The target, a 3-hydroxyacyl-[acyl-carrier-protein] dehydratase from Actinomycetes, poses a mixed chemical problem. Its site combines greasy side chains, charged groups and exposed backbone, and a binder must cover the first without stranding the others away from water. The binder here is a 63-residue minibinder. All structures and changes in binding come from computation, not experiment.

Target: MTEHHDIRVLLPQRYPLLLVDRVLELVPGESIVTIKAVTGTEPCFEGIPDGAPADRYDYPKSLMIESFGQSAALLWLDGREPVEDDDSTLMFIGARDYRFTGAARPGDVLRHEVRLESVLADTAFATGRTWVGDRLIATVTTLTATRRPVRPAA

Starting binder: MKKKKDDEVEDFDIDNEEDLEAHIKFFEEFFRKLSKDPKKIKKFMKQFSFYELLMEKQKRRKK

Co-folded model of the target and the binder:
């Protein structure tokens, strides 16, 4: 289990886009399980008028995609140099068959289960699922990412 | 508003230009709620996973 402070060593994202709270399981080169708590005071819920329908508090799909992607990045980055020591970044170049079958709301905890399907050169292919408890809320057939220099060797 | 009633469960495919544009627009709006400082917004935008892909697609289109 990896506590949140160790995640900040590996991922470059910060407020408001660091969207992984804890790593529950990590099998190096194979799979990761992460969580991200959905809370009522998150920035994505700013500006919702009083009396709005409950589905206005669905955690946004775009943030769920990002949270899943950061979880996949943690699996890909395991055993590599810390972010500040690496002059490259993980660039997502493919997302295929990302399906949403439910929603999460304040009080729910996203659990991302990510499996590394393959790595070819600097490109990783991952698949996975997102749950709230026993409820499946998203599936991803293929998420593709590659490493690229943050700045070309200028 | 991002949707009408029936579109809560929809696929995302990065090769679908409409899906990618909606994803980017979500983040632009999301960050503008948090700051009016253009430098901060640009820094926020660089954090999201598809930022570099967006820049590459914009170059290809030749605005």
């Amino acid at each position: 289990m990896t506590e949140h402070h160790d995640i900040r060593v590996l991922l470059p994202q910060r407020y408001p886009l660091l969207l992984v709270d804890r790593v529950l399981e990590l099998v190096p080169g194979e799979s990761i399980v992460t969580i991200k708590a959905v809370t009522g005071t998150e920035p994505c819920f700013e500006g919702i008028p009083d009396g709005a329908p409950a589905d206005r508090y669905d955690y946004p799909k775009s943030l769920m995609i990002e949270s899943f992607g950061q979880s996949a990045a943690l699996l890909w980055l395991d055993g590599r140099e810390p972010v500040e020591d690496d002059d490259s970044t993980l660039m997502f170049i493919g997302a295929r068959d990302y399906r949403f079958t439910g929603a999460a709301r304040p009080g729910d905890v996203l659990r991302h289960e990510v499996r590394l399907e393959s790595v070819l050169a600097d490109t990783a292919f991952a698949t996975g699922r997102t749950w709230v408890g026993d409820r499946l809320i998203a599936t991803v057939t293929t998420l593709t990412a590659t490493r690229r220099p943050v700045r070309p060797a200028a | 508003m991002k949707k009408k009633k029936d579109d809560e469960v929809e696929d995302f495919d990065i090769d679908n230009e409409e899906d990618l544009e909606a994803h980017i627009k979500f983040f632009e709006e999301f960050f503008r709620k948090l700051s009016k400082d253009p430098k901060k917004i640009k820094k926020f935008m660089k954090q999201f996973s598809f930022y570099e892909l967006l820049m590459e697609k914009q170059k290809r289109r030749k605005k």

Each round mutates the parent, the best binder so far.

Round 1 makes Phe26Leu + Phe48Tyr. Phe26, in the first helix, rests on target Pro60, Ser62 and Leu63, while loop residue Phe48 grazes target Leu17 and Glu66. Is the variant expected to retain less affinity than the parent?

Prediction: Yes, less. Leu26 only brushes Ser62, Tyr48 stays marginal, and binder His23 loses its hydrogen bond to Ser62. Reduced packing at 26 is a plausible cause, though neither mutation is tested alone.

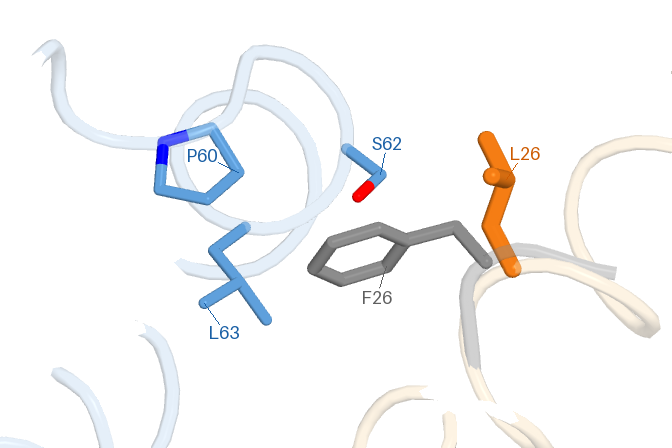
Phe26Leu beside target Pro60, Ser62 and Leu63, with the old side chain gray, the new one orange and target residues blue. These views use one predicted model apiece and draw its polar contacts as dashes; the text follows the consensus of the predictions, so the two can differ.

Round 2 makes Phe30Val. Phe30, in the first helix, lies against target Pro16, Pro43, Cys44 and Leu63. Is the predicted effect beneficial, detrimental or neutral?

Prediction: Detrimental. The variant cannot be placed reliably on the target. Valine is probably too short to span this nonpolar patch.

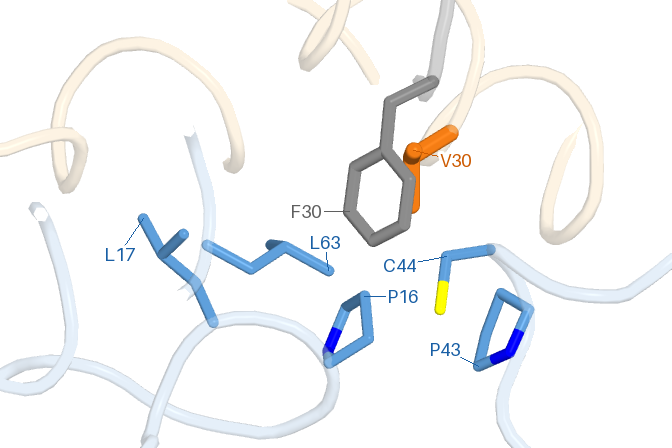
Phe30Val with target Pro16, Pro43, Cys44 and Leu63.

Round 3 makes Phe48Trp, where the old ring only skims target Leu17 and Glu66. Is the variant predicted to bind worse than the parent?

Prediction: No, better, and it becomes the parent. Trp48 touches the same residues just as lightly, so contacts do not explain the gain.

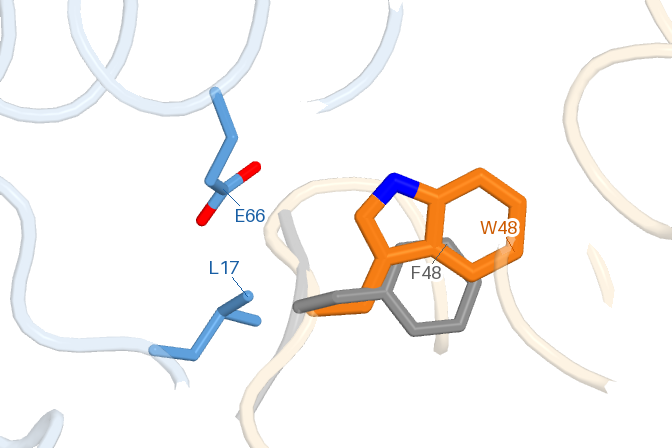
Phe48Trp with target Leu17 and Glu66.

Round 4 makes His23Thr + Phe50Asn. His23, in the first helix, hydrogen-bonds to target Ser62 and also touches Ile65. Loop residue Phe50 covers target Phe92, Gly94 and Ala95. How does modelled binding compare with the parent's?

Prediction: It is far weaker, with no dependable pose. Shortening two interface side chains probably removes too much support, but their shares cannot be separated.

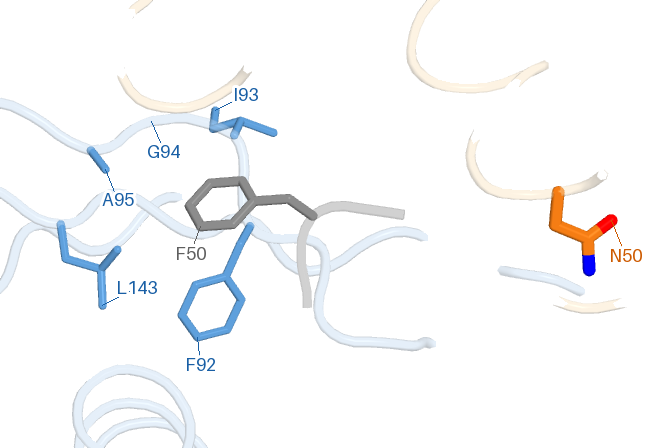
Phe50Asn, overlaid on the parent's pose, with target Phe92, Gly94 and Ala95.

Round 5 makes Phe50Gln, replacing only the ring that covers target Phe92, Gly94 and Ala95. How does this alter the computed interaction?

Prediction: It is diminished. Gln50 scarcely reaches Phe92, and binder Glu56 loses its salt bridge to target Arg148. A flexible, polar amide seems a poor substitute for a flat ring against this strand.

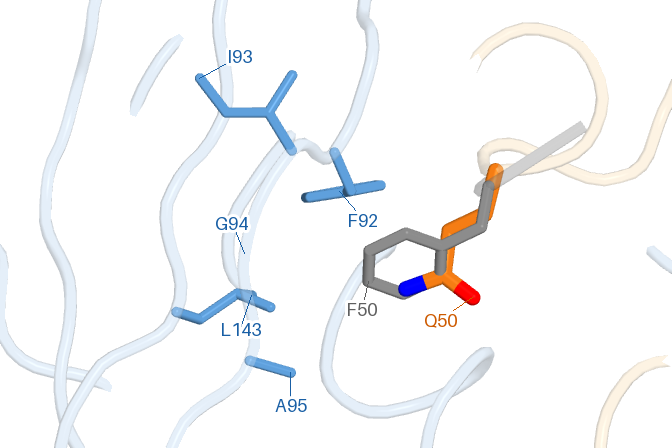
Phe50Gln with target Phe92, Gly94 and Ala95.

Round 6 makes Val9Glu + Ile14Tyr, both in loops. Val9 touches target Arg99 and Thr101. Ile14 sits on target Gly94 and Ala95, with a backbone hydrogen bond to the latter. Does predicted affinity fall below the parent's?

Prediction: Yes, it falls. Glu9 finds no lasting partner. Tyr14 keeps the backbone bond but loses packing on Ala95, and binder Phe12 no longer rests on target Tyr98. Either mutation may loosen the fit along this strand.

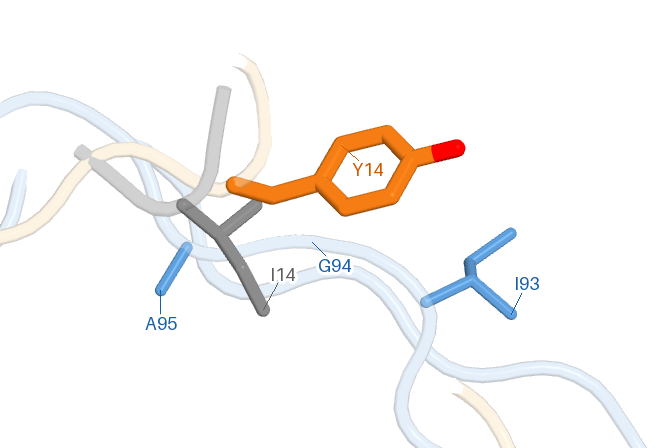
Ile14Tyr with target Ile93, Gly94 and Ala95.

Round 7 makes Asp11Thr + Phe27Leu. Asp11, on the binder's strand, forms a salt bridge with target Arg99 but lies near the negative Asp97. Phe27, in the first helix, contacts target Leu17, Ser62 and Leu63. Which label fits the expected effect: beneficial, detrimental or neutral?

Prediction: Beneficial, and both mutations carry forward. Thr11 still leans on Arg99, while Leu27 only grazes Leu63. Binder Lys33 gains a hydrogen bond to the backbone of target Cys44, and His23 loses its bond to Ser62. Relieving charge repulsion with strand-friendly threonine may outweigh the losses, though neither mutation is isolated.

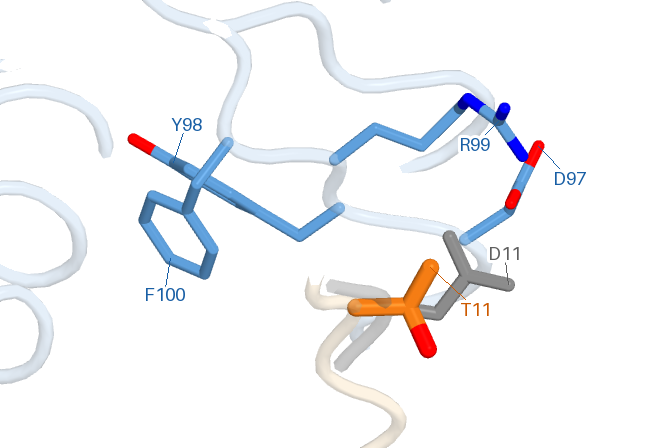
Asp11Thr with target Asp97, Tyr98 and Arg99.

Round 8 makes Ile14Leu + Glu52Ile. Ile14 packs against target Gly94 and Ala95 and bonds to the Ala95 backbone. Glu52, in the third helix, touches target Met91. Is modelled binding worse than the parent's?

Prediction: Yes, far worse. Both new residues keep those contacts, and only the packing of binder Glu56 against Met91 disappears. That does little to explain so large a drop.

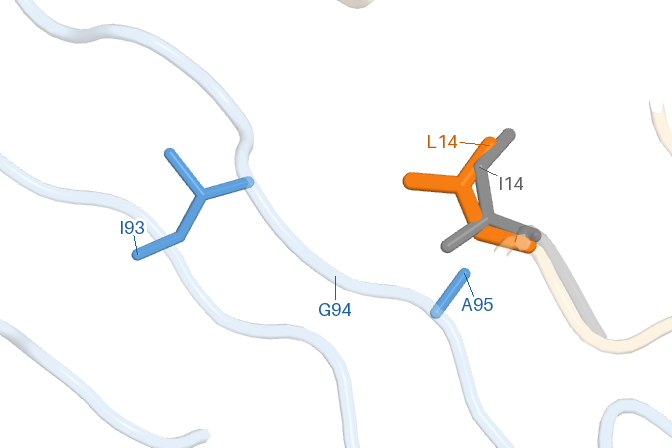
Ile14Leu with target Ile93, Gly94 and Ala95.

Round 9 makes Phe30Tyr + Leu53Trp. Phe30 covers target Pro16, Pro43, Cys44 and Leu63, and Leu53, in the third helix, meets target Ile93. How is the variant expected to bind relative to the parent?

Prediction: More tightly, and it becomes the parent. Tyr30 keeps the packing and adds a hydrogen bond to the Pro16 backbone. Trp53 stays on Ile93, now joined by binder Phe50, and His23 regains its bond to target Ser62. The added hydroxyl, the larger ring at 53 or both may help.

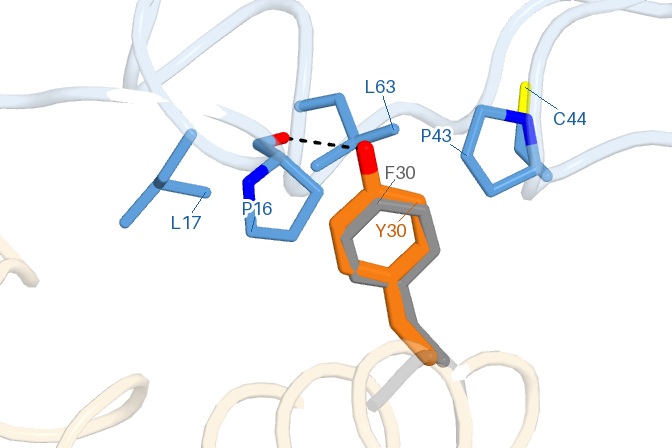
Phe30Tyr with target Pro16, Pro43, Cys44 and Leu63.

Round 10 makes Met1Leu + Lys46Glu, at the N-terminus and in the second helix. Neither original residue touches the target consistently. What happens to the computed interaction?

Prediction: It is essentially unaltered, and the parent stays. Neither replacement engages the target, which probably explains why even a charge reversal is tolerated.

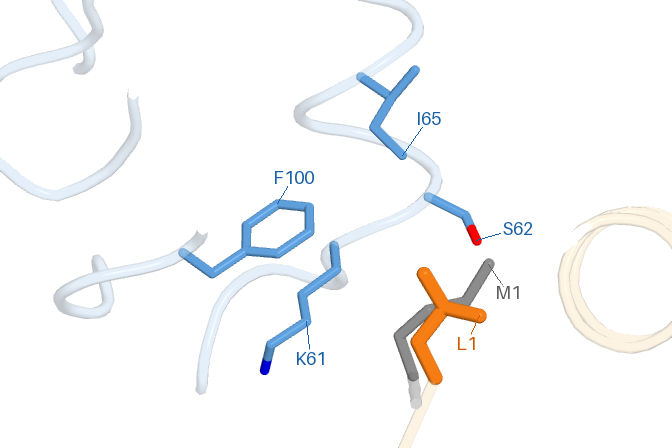
Met1Leu with target Lys61, Ser62, Ile65 and Phe100.

Round 11 makes Phe31Leu + Lys33Arg in the first helix. Phe31 rests on target Pro16 and Leu17. Lys33 touches target Cys44 and hydrogen-bonds to the Glu46 backbone. Does the variant keep less predicted affinity than the parent?

Prediction: Yes, less. Leu31 keeps both partners, and Arg33 bonds instead to the backbone of target Pro43 and Cys44. Binder Leu34 loses packing on Pro43, and Gln47 on target Arg14. Either mutation may disturb the fit of its neighbours.

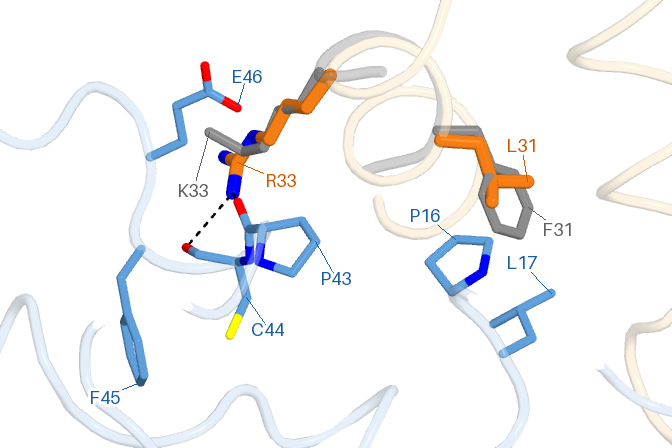
Phe31Leu + Lys33Arg with target Pro16, Leu17, Pro43, Cys44 and Glu46.

Round 12 makes Trp48Ser. The tryptophan only brushes target Leu17 and Glu66. Is the modelled effect beneficial, detrimental or neutral?

Prediction: Strongly detrimental. Ser48 and binder His23 gain hydrogen bonds to Glu66, but binder Ser49 loses its own, and Phe50 leaves target Ile93. Since tryptophan also outdoes phenylalanine, bulk at 48 may hold this loop in shape.

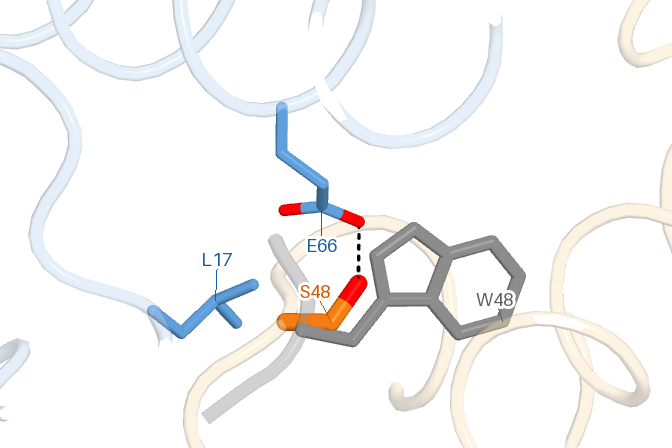
Trp48Ser with target Leu17 and Glu66.

Round 13 makes Met1Leu + Lys3Pro in the N-terminal tail, where neither residue has a stable target partner. Is the variant predicted to bind worse than the parent?

Prediction: No, they are comparable, and the parent stays. Both replacements remain unengaged, so proline's rigidity probably matters little here.

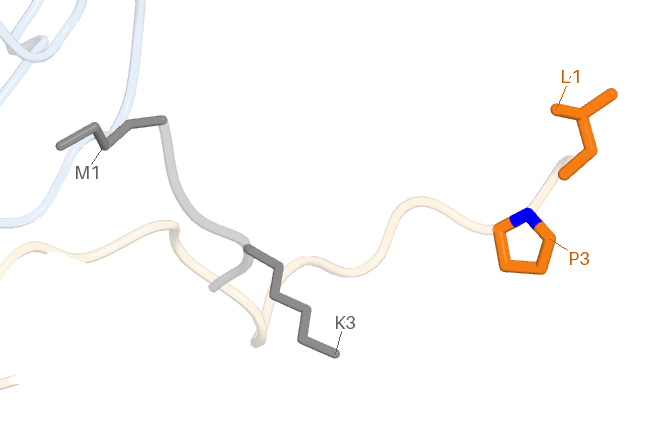
Met1Leu + Lys3Pro, with the parent overlaid on the new pose and no target residue near enough to draw.

Round 14 makes Met1Leu alone. Met1 has no persistent contact with the target. How does computed binding compare with the parent's?

Prediction: It is about the same, so the mutation is not kept. Leu1 brushes target Lys61, apparently too lightly to matter.

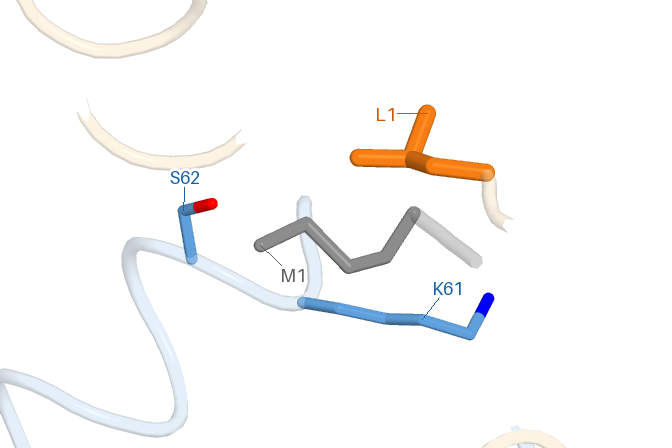
Met1Leu with target Lys61 and Ser62.

Round 15 makes Leu34Ala. Leu34, in the first helix, touches target Tyr15, Pro16 and Pro43. How does the predicted interaction change?

Prediction: Hardly at all, and the parent stays. Ala34 reaches the same residues, suggesting that a methyl group suffices. Binder Lys33 shifts from target Cys44 and Glu46 to Pro43, and Gln47 gains a hydrogen bond to the Tyr15 backbone.

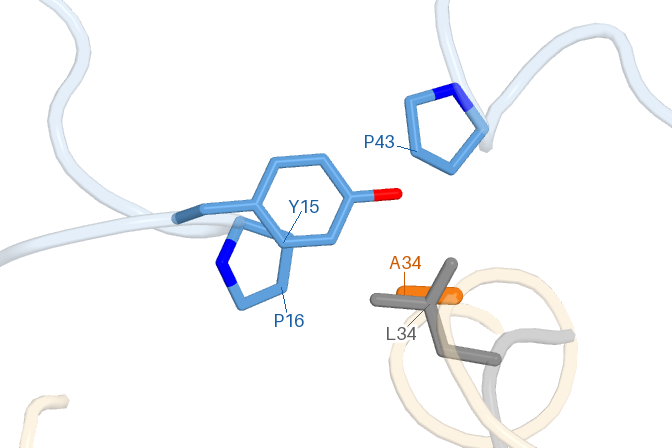
Leu34Ala with target Tyr15, Pro16 and Pro43.

Round 16 makes Val9Ser. Val9, just before the binder's strand, leans on target Arg99. Is the variant expected to retain less affinity?

Prediction: No, about the same, and the parent stays. Ser9 skims target Phe100, which binder Phe12 no longer packs against. The valine's contact seems dispensable.

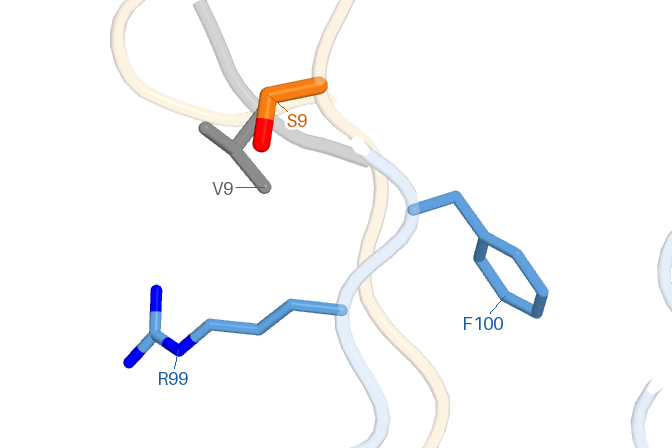
Val9Ser with target Arg99 and Phe100.

Round 17 makes Asp6Lys + Phe44Tyr. Asp6, in the tail, has no regular partner, and Phe44, in the second helix, lies on target Pro16. Is the computed effect beneficial, detrimental or neutral?

Prediction: Neutral, and neither mutation is kept. Lys6 stays free and Tyr44 keeps the proline contact. Unlike the hydroxyl of binder Tyr30, this one finds no target partner.

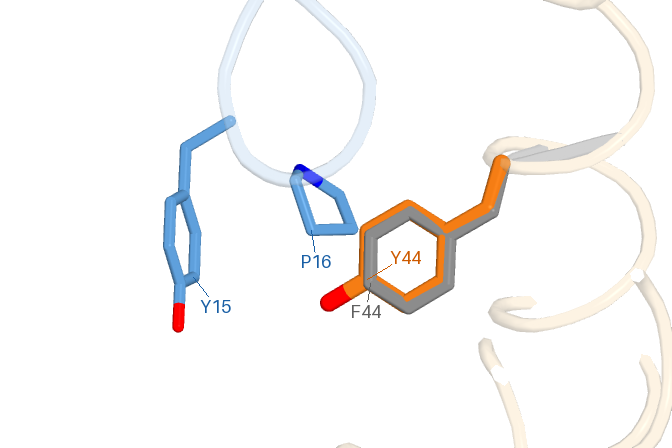
Phe44Tyr with target Tyr15 and Pro16.

The best design is the round 9 variant, carrying Asp11Thr + Phe27Leu + Phe30Tyr + Phe48Trp + Leu53Trp. It is predicted to bind far better than the start, with a confidently modelled interface.

Final binder: MKKKKDDEVETFDIDNEEDLEAHIKFLEEYFRKLSKDPKKIKKFMKQWSFYEWLMEKQKRRKK

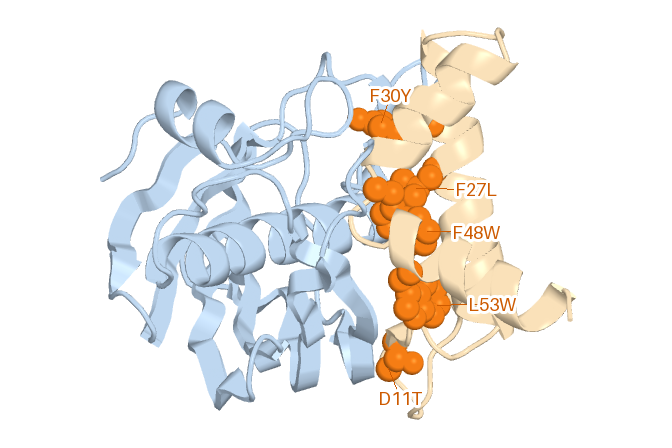
The final complex, with the target pale blue, the binder pale orange and side chains that differ from the start as orange spheres.

The predictions favor aromatic rings at binder position 30, over target Pro16, Pro43, Cys44 and Leu63, and at 50, along target Phe92 to Ala95. They also favor tryptophan at 48, despite its light contact. Paired mutations give more tentative support to tyrosine at 30, tryptophan at 53 against target Ile93, uncharged threonine at 11 near target Asp97, and keeping Ile14, His23, Phe26 and Phe31.

In the model, binder residues 10, 12 and 14 make backbone hydrogen bonds along target Ala95 to Phe100. Binder Ser49 bonds to target Glu66, while binder Glu10 and Glu56 form salt bridges with target Lys61 and Arg148. The tail and positions 9, 34, 44 and 46 tolerate some change. The predictions disfavor small side chains at 30 and 48, polar amides at 50, and new hydrogen bonds that come at the cost of established ones.